# Shaping a minibinder against a bacterial prolyl isomerase

We begin with a helical minibinder of 76 residues, resting one loop and its last two helices against a bacterial peptidyl-prolyl cis-trans isomerase.

Here is the target: MPKQAILHTNRGAITVDLFPDHAPETVANFTGLATGEKSYDDGRGRSGPFYDGLVFHRIIDGFMIQGGCPTGTGTGGPGYTFKDEPHPELTFDKPYLLAMANAGPGTNGSQFFITVGKTPWLNFKHTIFGEVADQAGREIVDAIGKAPTGPGDRPLEDVVIERLEVVDN

And here is the starting design: MTDEQYERIRKSGVFDSEEDKELFLRYAQEPGGVLPPEAQELLKRNPEAFELLIEIRAEMYGKEPEEMRRWFEEFL

Modelled complex:
Amino acid sequence: MPKQAILHTNRGAITVDLFPDHAPETVANFTGLATGEKSYDDGRGRSGPFYDGLVFHRIIDGFMIQGGCPTGTGTGGPGYTFKDEPHPELTFDKPYLLAMANAGPGTNGSQFFITVGKTPWLNFKHTIFGEVADQAGREIVDAIGKAPTGPGDRPLEDVVIERLEVVDN
Amino acid sequence: MTDEQYERIRKSGVFDSEEDKELFLRYAQEPGGVLPPEAQELLKRNPEAFELLIEIRAEMYGKEPEEMRRWFEEFL
């Protein structure tokens, strides 16, 4: 069974399928941060489940929703970076893909995004490591993608990942 | 991005319009930088803005500018 995660948000639960065979280190990083099993230094003295309480801090309608920054500003991460894991079979040819945000080669940390449209200019620049698993989750992602935003594409009302659950099989 | 990097963008003189400058800043200010399509179009048509982005991102992450440039060229 492929691994899954559930983002329990204040706007509903988003179930994602993970791609450990395509992006093994990325999935291990994401799930390890989610459970608190992976050590990190977020500059805030936290420990335990990394994503619990974090927000989708950057939302661009028709493009993607982005979260996983421990400070909620887009500047934070887990205190380390790691390599890109692009895969020839995985392209941004459909919406609702789960991928790592970055600022250039090998700058993956904790931040991720979920697409709400096709984004082929991102092909092979961001590690795709999952996708939204069902229609209920896709509808929630769409609704988040249309949330009103202010400066920096920040939602006017916080969209909070209250708990990020890893589903083992 | 630091205040000094922000001022470098604002003072650069490389943009064709204030609209282009604001679009660039909107993208460049977000350090987790997922490139939106209108910013991609800007970088395609303005090589000086592209080089400015490369310099700033290389500084932010301690990467060599040439490695950063090669990576970003594939978006264009």

The binder's loop sets V34 into a hydrophobic pocket formed by target F63, A101, F113 and L122. Just after the loop, helix 3 leans on target W121, while helices 4 and 5 cover the target loop from N102 to T107 and reach target K125. Every structure and binding change we discuss is a computer's prediction, not an experimental observation.

## Helix 5 and the target's rim

Our first variant combines W71M and F75Q. Binder W71 lies against target N102, G104, P105 and K125, and binder F75 against target W121, L122 and K125. The pair comes out far behind in the prediction, with no reliable bound pose. Giving up both aromatic rings probably costs too much packing, and we keep the starting design.

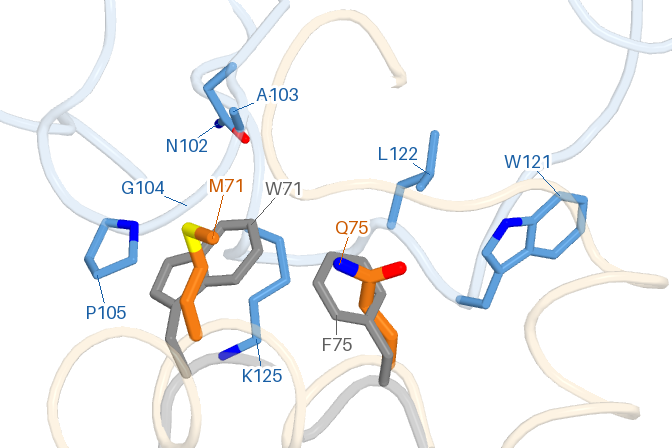
W71M and F75Q overlaid on the earlier pose near target P105, W121 and K125, with old side chains gray, new ones orange and target residues blue. Each close-up shows one of several predicted models, with close polar atoms joined by dashes; some don't hold up in repeat predictions, and the text doesn't count them.

Now take F75M alone, replacing that same ring beside target W121, L122 and K125. This variant is predicted to bind better and becomes our working design. The methionine touches only target K125. A flexible, nonpolar chain may sit more comfortably here, though the contacts do not explain the gain.

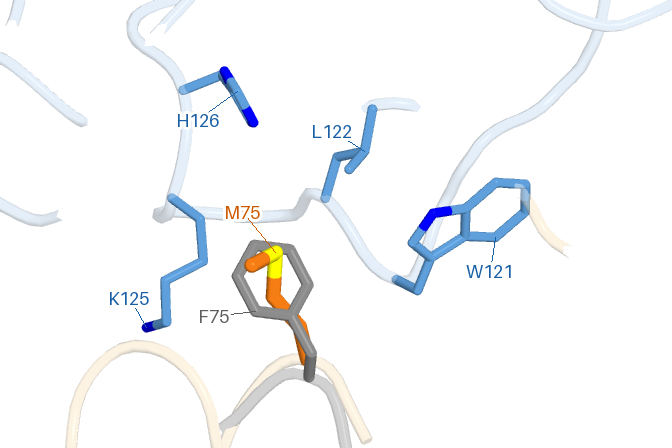
F75M beside target W121, L122, K125 and H126.

## The pocket and the P105 patch

Next come V34T and Y61F. Binder V34 fills the pocket and hydrogen-bonds through its backbone to target R58, while binder Y61 rests on target A103 and T107. Together they are expected to reduce affinity, so we drop them. The pose is uncertain. A hydroxyl in a greasy pocket is a plausible cause, but so is the loss of the tyrosine's hydroxyl.

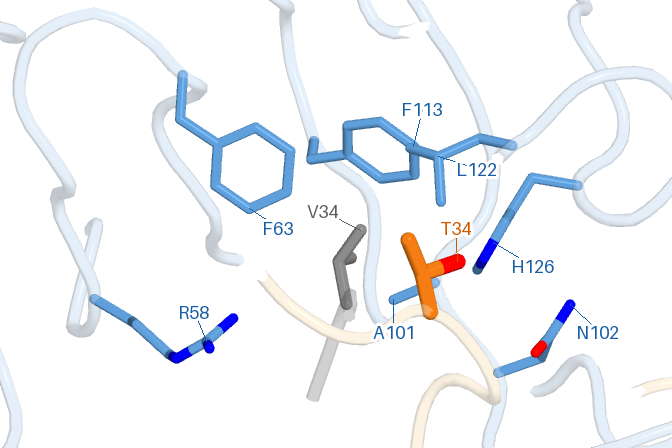
V34T overlaid on the earlier pose among target R58, F63, F113 and L122.

What about M68P, at a helix 5 methionine that touches target P105? Predicted binding is far worse, and the binder cannot be placed with confidence. Proline lacks a backbone NH and has little reach, so it may disturb the helix or leave the patch uncovered.

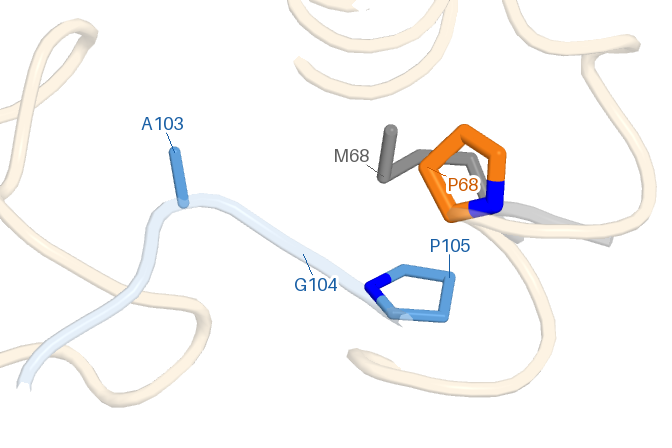
M68P overlaid on the earlier pose near target A103, G104 and P105.

With methionine restored, we try E67F and M68E, where both original residues lean on target P105. This variant falls far behind in the prediction and is set aside. No dependable pose emerges. A charge against the nonpolar proline ring may be costly, although the new phenylalanine could share the blame.

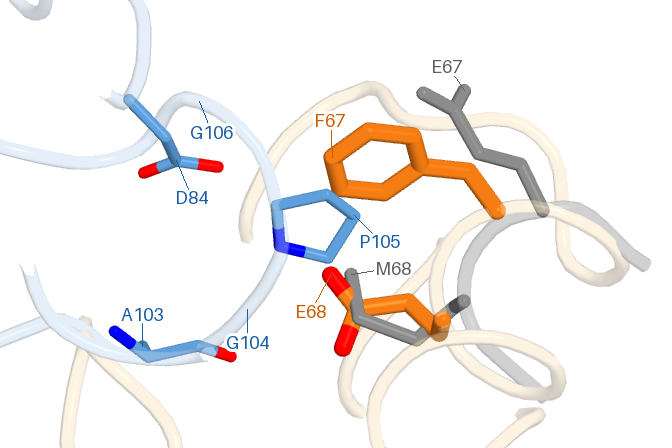
E67F and M68E overlaid on the earlier pose near target D84, P105 and G106.

## The binding loop and its neighbours

Consider P31I with Y61W. Binder P31 touches target T75 and shares a backbone hydrogen bond with target A103; binder Y61 sits on target A103 and T107. The combination is expected to enhance affinity, and we carry both forward. Binder I31 keeps proline's contacts and adds a backbone bond to target G74, while W61 extends to target T81. Binder G33 gains a backbone bond to target N102, though binder E30 loses a salt bridge to target R58. The freed backbone NH and the broader ring could each help.

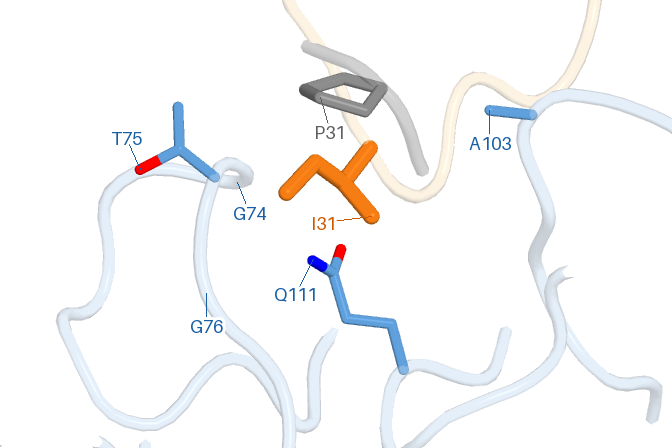
P31I beside target G74, T75, G76 and A103.

The next mutations are P36S and E73R. Binder P36 contacts target I60 and F63, whereas E73, on helix 5, has no lasting partner on the target. The prediction puts this variant far ahead, so both join the working design. S36 touches just target F63, and R73 stays out of contact. However, binder E30 regains its bridge to target R58, and V34 picks up target H126. Perhaps removing proline lets the loop settle, but an indirect effect of the arginine remains possible.

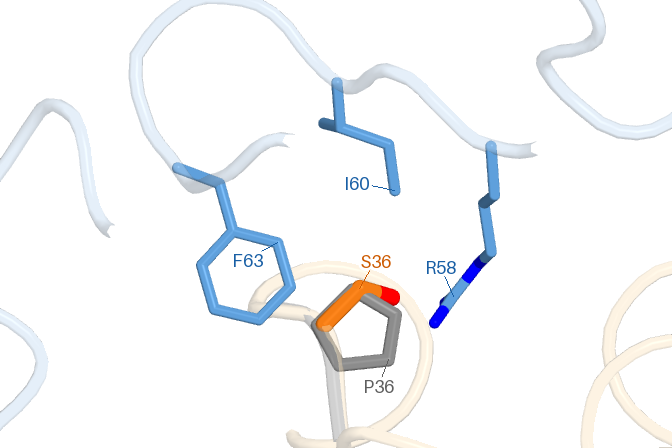
P36S beside target R58, I60 and F63.

Now we make I31E and W61Y. The isoleucine lies on target T75 and G76, the tryptophan on target T81, A103 and T107. Predicted binding is about the same, and the working design stands. Binder E31 retains the backbone bonds to target G74 and A103, while the contact with target T81 and binder E30's salt bridge disappear. This suggests that backbone matters more than side chain at position 31.

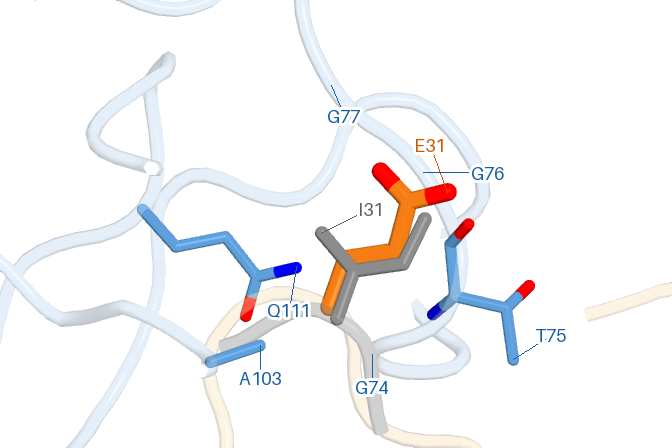
I31E beside target G74, T75, G76 and A103.

Then come G32V and W71E. Binder G32 hydrogen-bonds through its backbone to target Q66, and W71 still spans target N102, G104, P105 and K125. A large drop in affinity is expected, and neither mutation stays. Without a trustworthy pose we can only infer why: valine may crowd the loop, and glutamate may poorly replace a packed ring.

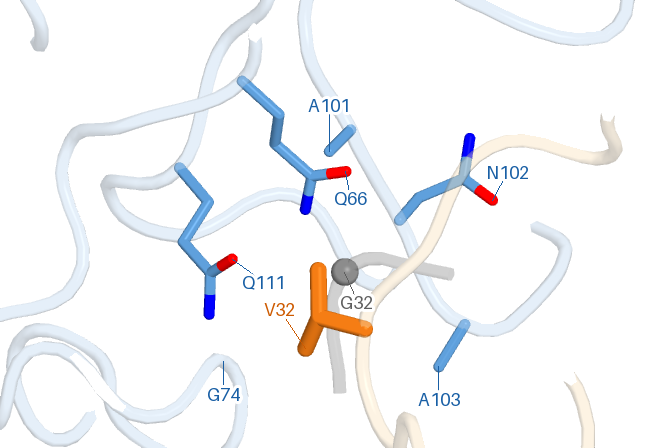
G32V overlaid on the earlier pose near target Q66, A101, N102 and Q111.

## The helices and the pocket's edge

Let us try R57W and K63W. Binder R57, on helix 4, lies against target A103 and hydrogen-bonds to its backbone; binder K63, in the following loop, only grazes target P105. The variant is predicted to bind much worse, and we discard it. Both rings find partners, W57 on target A103 and G104, and W63 on target P105. Yet the arginine's hydrogen bond is gone, and binder E30, V34 and E67 lose their hold on target R58, H126 and P105, respectively. The bulk may shift the whole interface.

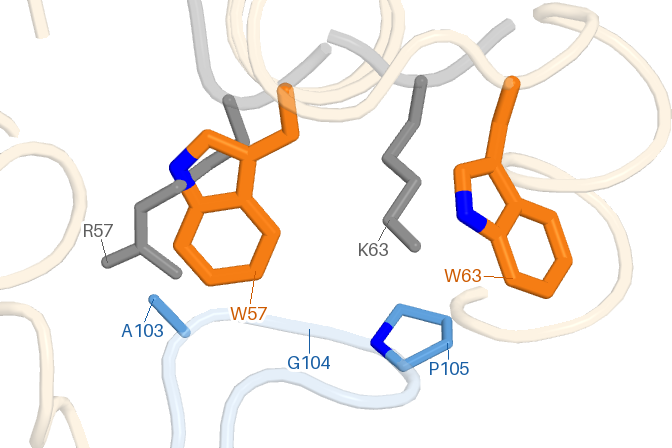
R57W and K63W beside target A103, G104 and P105.

With S36D and E67S, we replace a serine touching target F63 and a glutamate touching target P105. The prediction comes out roughly level, so we adopt neither. D36 forms a salt bridge with target R58 and contacts target I60 and F63, while S67 loses touch with the target. A gain and a loss may cancel, or both may matter little.

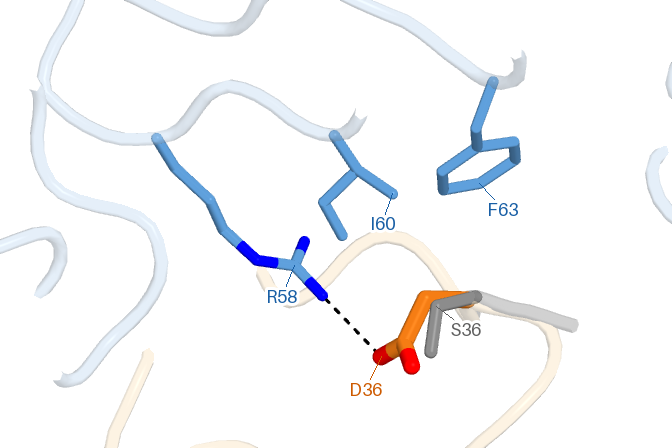
S36D beside target R58, I60 and F63.

Next are K44R and W71F. Binder K44, on helix 3, makes no consistent target contact, while W71 covers target N102, G104, P105 and K125. This pair comes out ahead in the prediction and enters the working design. R44 likewise finds no partner, F71 keeps all but target N102, and binder E30 now rests on target G74. A smaller aromatic ring may fit more neatly, though we cannot separate its effect from the arginine's.

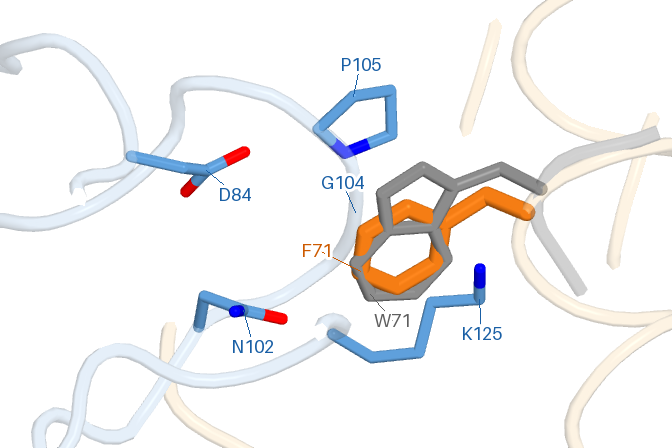
W71F beside target N102, G104, P105 and K125.

## Along the loop, from target W121 to Q66

We turn to L35F and Q40Y. Both original residues lean on target W121, to which L35 also hydrogen-bonds through its backbone. These mutations are expected to reduce affinity sharply, and we leave them out. F35 keeps the hydrogen bond but lies against target L122 and H126, and Y40 loses contact. Binder G32 and V34 also lose their backbone bonds to target Q66 and R58, suggesting that the larger side chains unseat the loop.

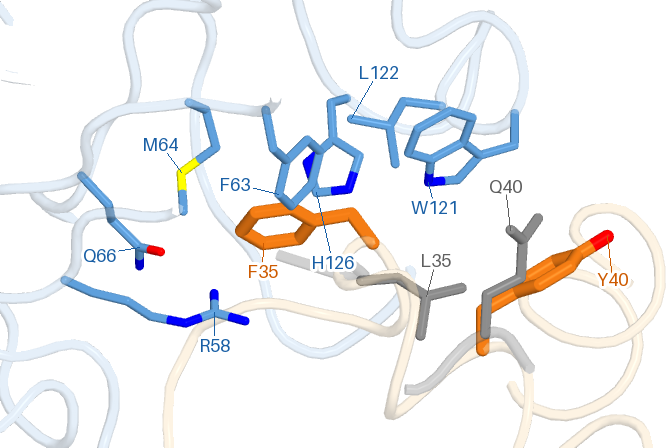
L35F and Q40Y near target W121, L122 and H126.

Another variant pairs D16E with L35M. Binder D16 has no stable target contact, and L35 again starts against target W121. Expected affinity is essentially unchanged, so the working design stays. E16 remains unengaged, while M35 preserves both the packing and the backbone bond. Methionine seems able to do leucine's job.

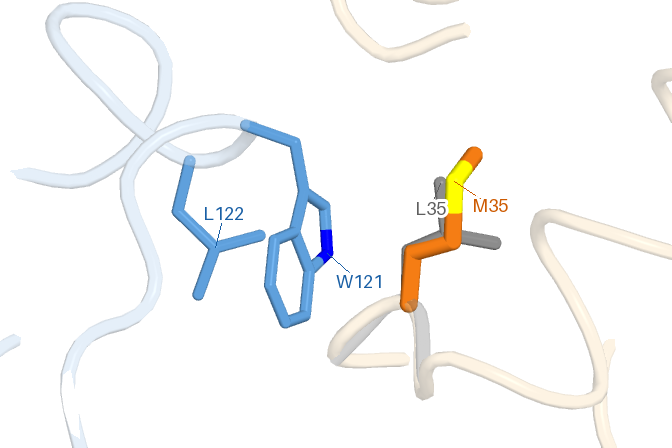
L35M beside target W121 and L122.

Now consider E30D and G32I, where binder E30 rests on target G74 and G32 bonds to target Q66. This variant is predicted to bind worse and is not kept. D30 makes a salt bridge to target R58, and I32 holds its backbone bond while touching target A101, N102 and Q111. But binder I31 loses its backbone bonds to target G74 and A103, which the new contacts apparently cannot make up for.

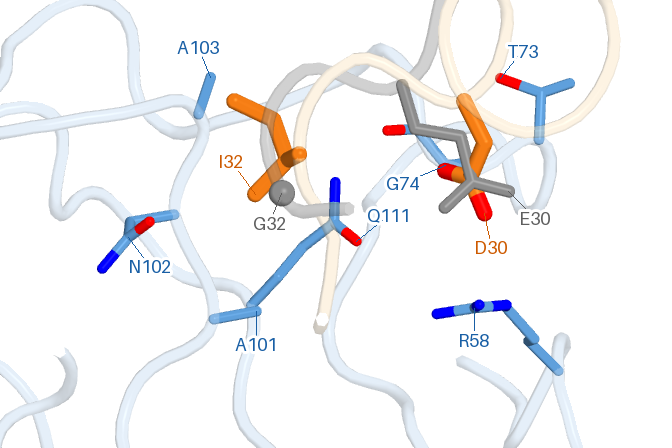
E30D and G32I near target R58, G74, A101, N102 and Q111.

## What this target wants

The best design carries P31I, P36S, K44R, Y61W, W71F, E73R and F75M, and is predicted to bind far better than the starting design.

Its sequence is: MTDEQYERIRKSGVFDSEEDKELFLRYAQEIGGVLSPEAQELLRRNPEAFELLIEIRAEMWGKEPEEMRRFFREML

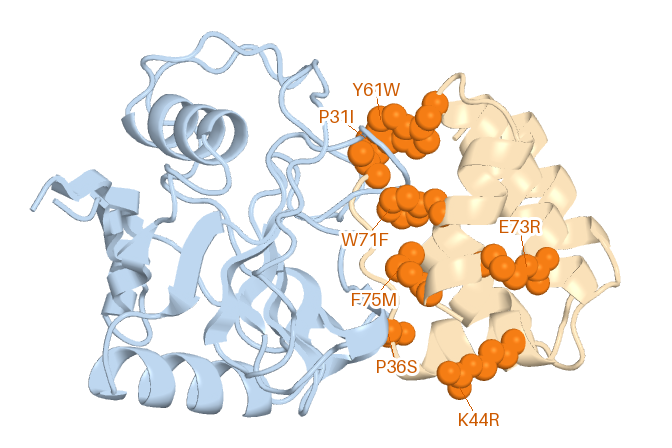
The final complex, with the target pale blue, the binder pale orange and side chains that differ from the start as orange spheres.

The predictions favor a binder loop whose backbone bonds to target R58, Q66, G74, N102, A103 and W121, with a nonpolar valine at 34 filling the pocket. They favor glycine at 32, leucine or methionine at 35, and alternatives to proline on either side: isoleucine or glutamate at 31, serine or aspartate at 36.

On the binder's helices, they favor arginine at 57 and tryptophan or tyrosine at 61 beside target A103, methionine at 68 and an aromatic ring, preferably phenylalanine, at 71 over target P105, and methionine at 75 against target K125.

They disfavor proline or glutamate at 68, branching at 32, and bulky rings at 35, 40, 57 and 63. Most mutations come in pairs, so these assignments remain inferences. The broader pattern is that, in these models, new packing does not pay when it costs existing hydrogen bonds.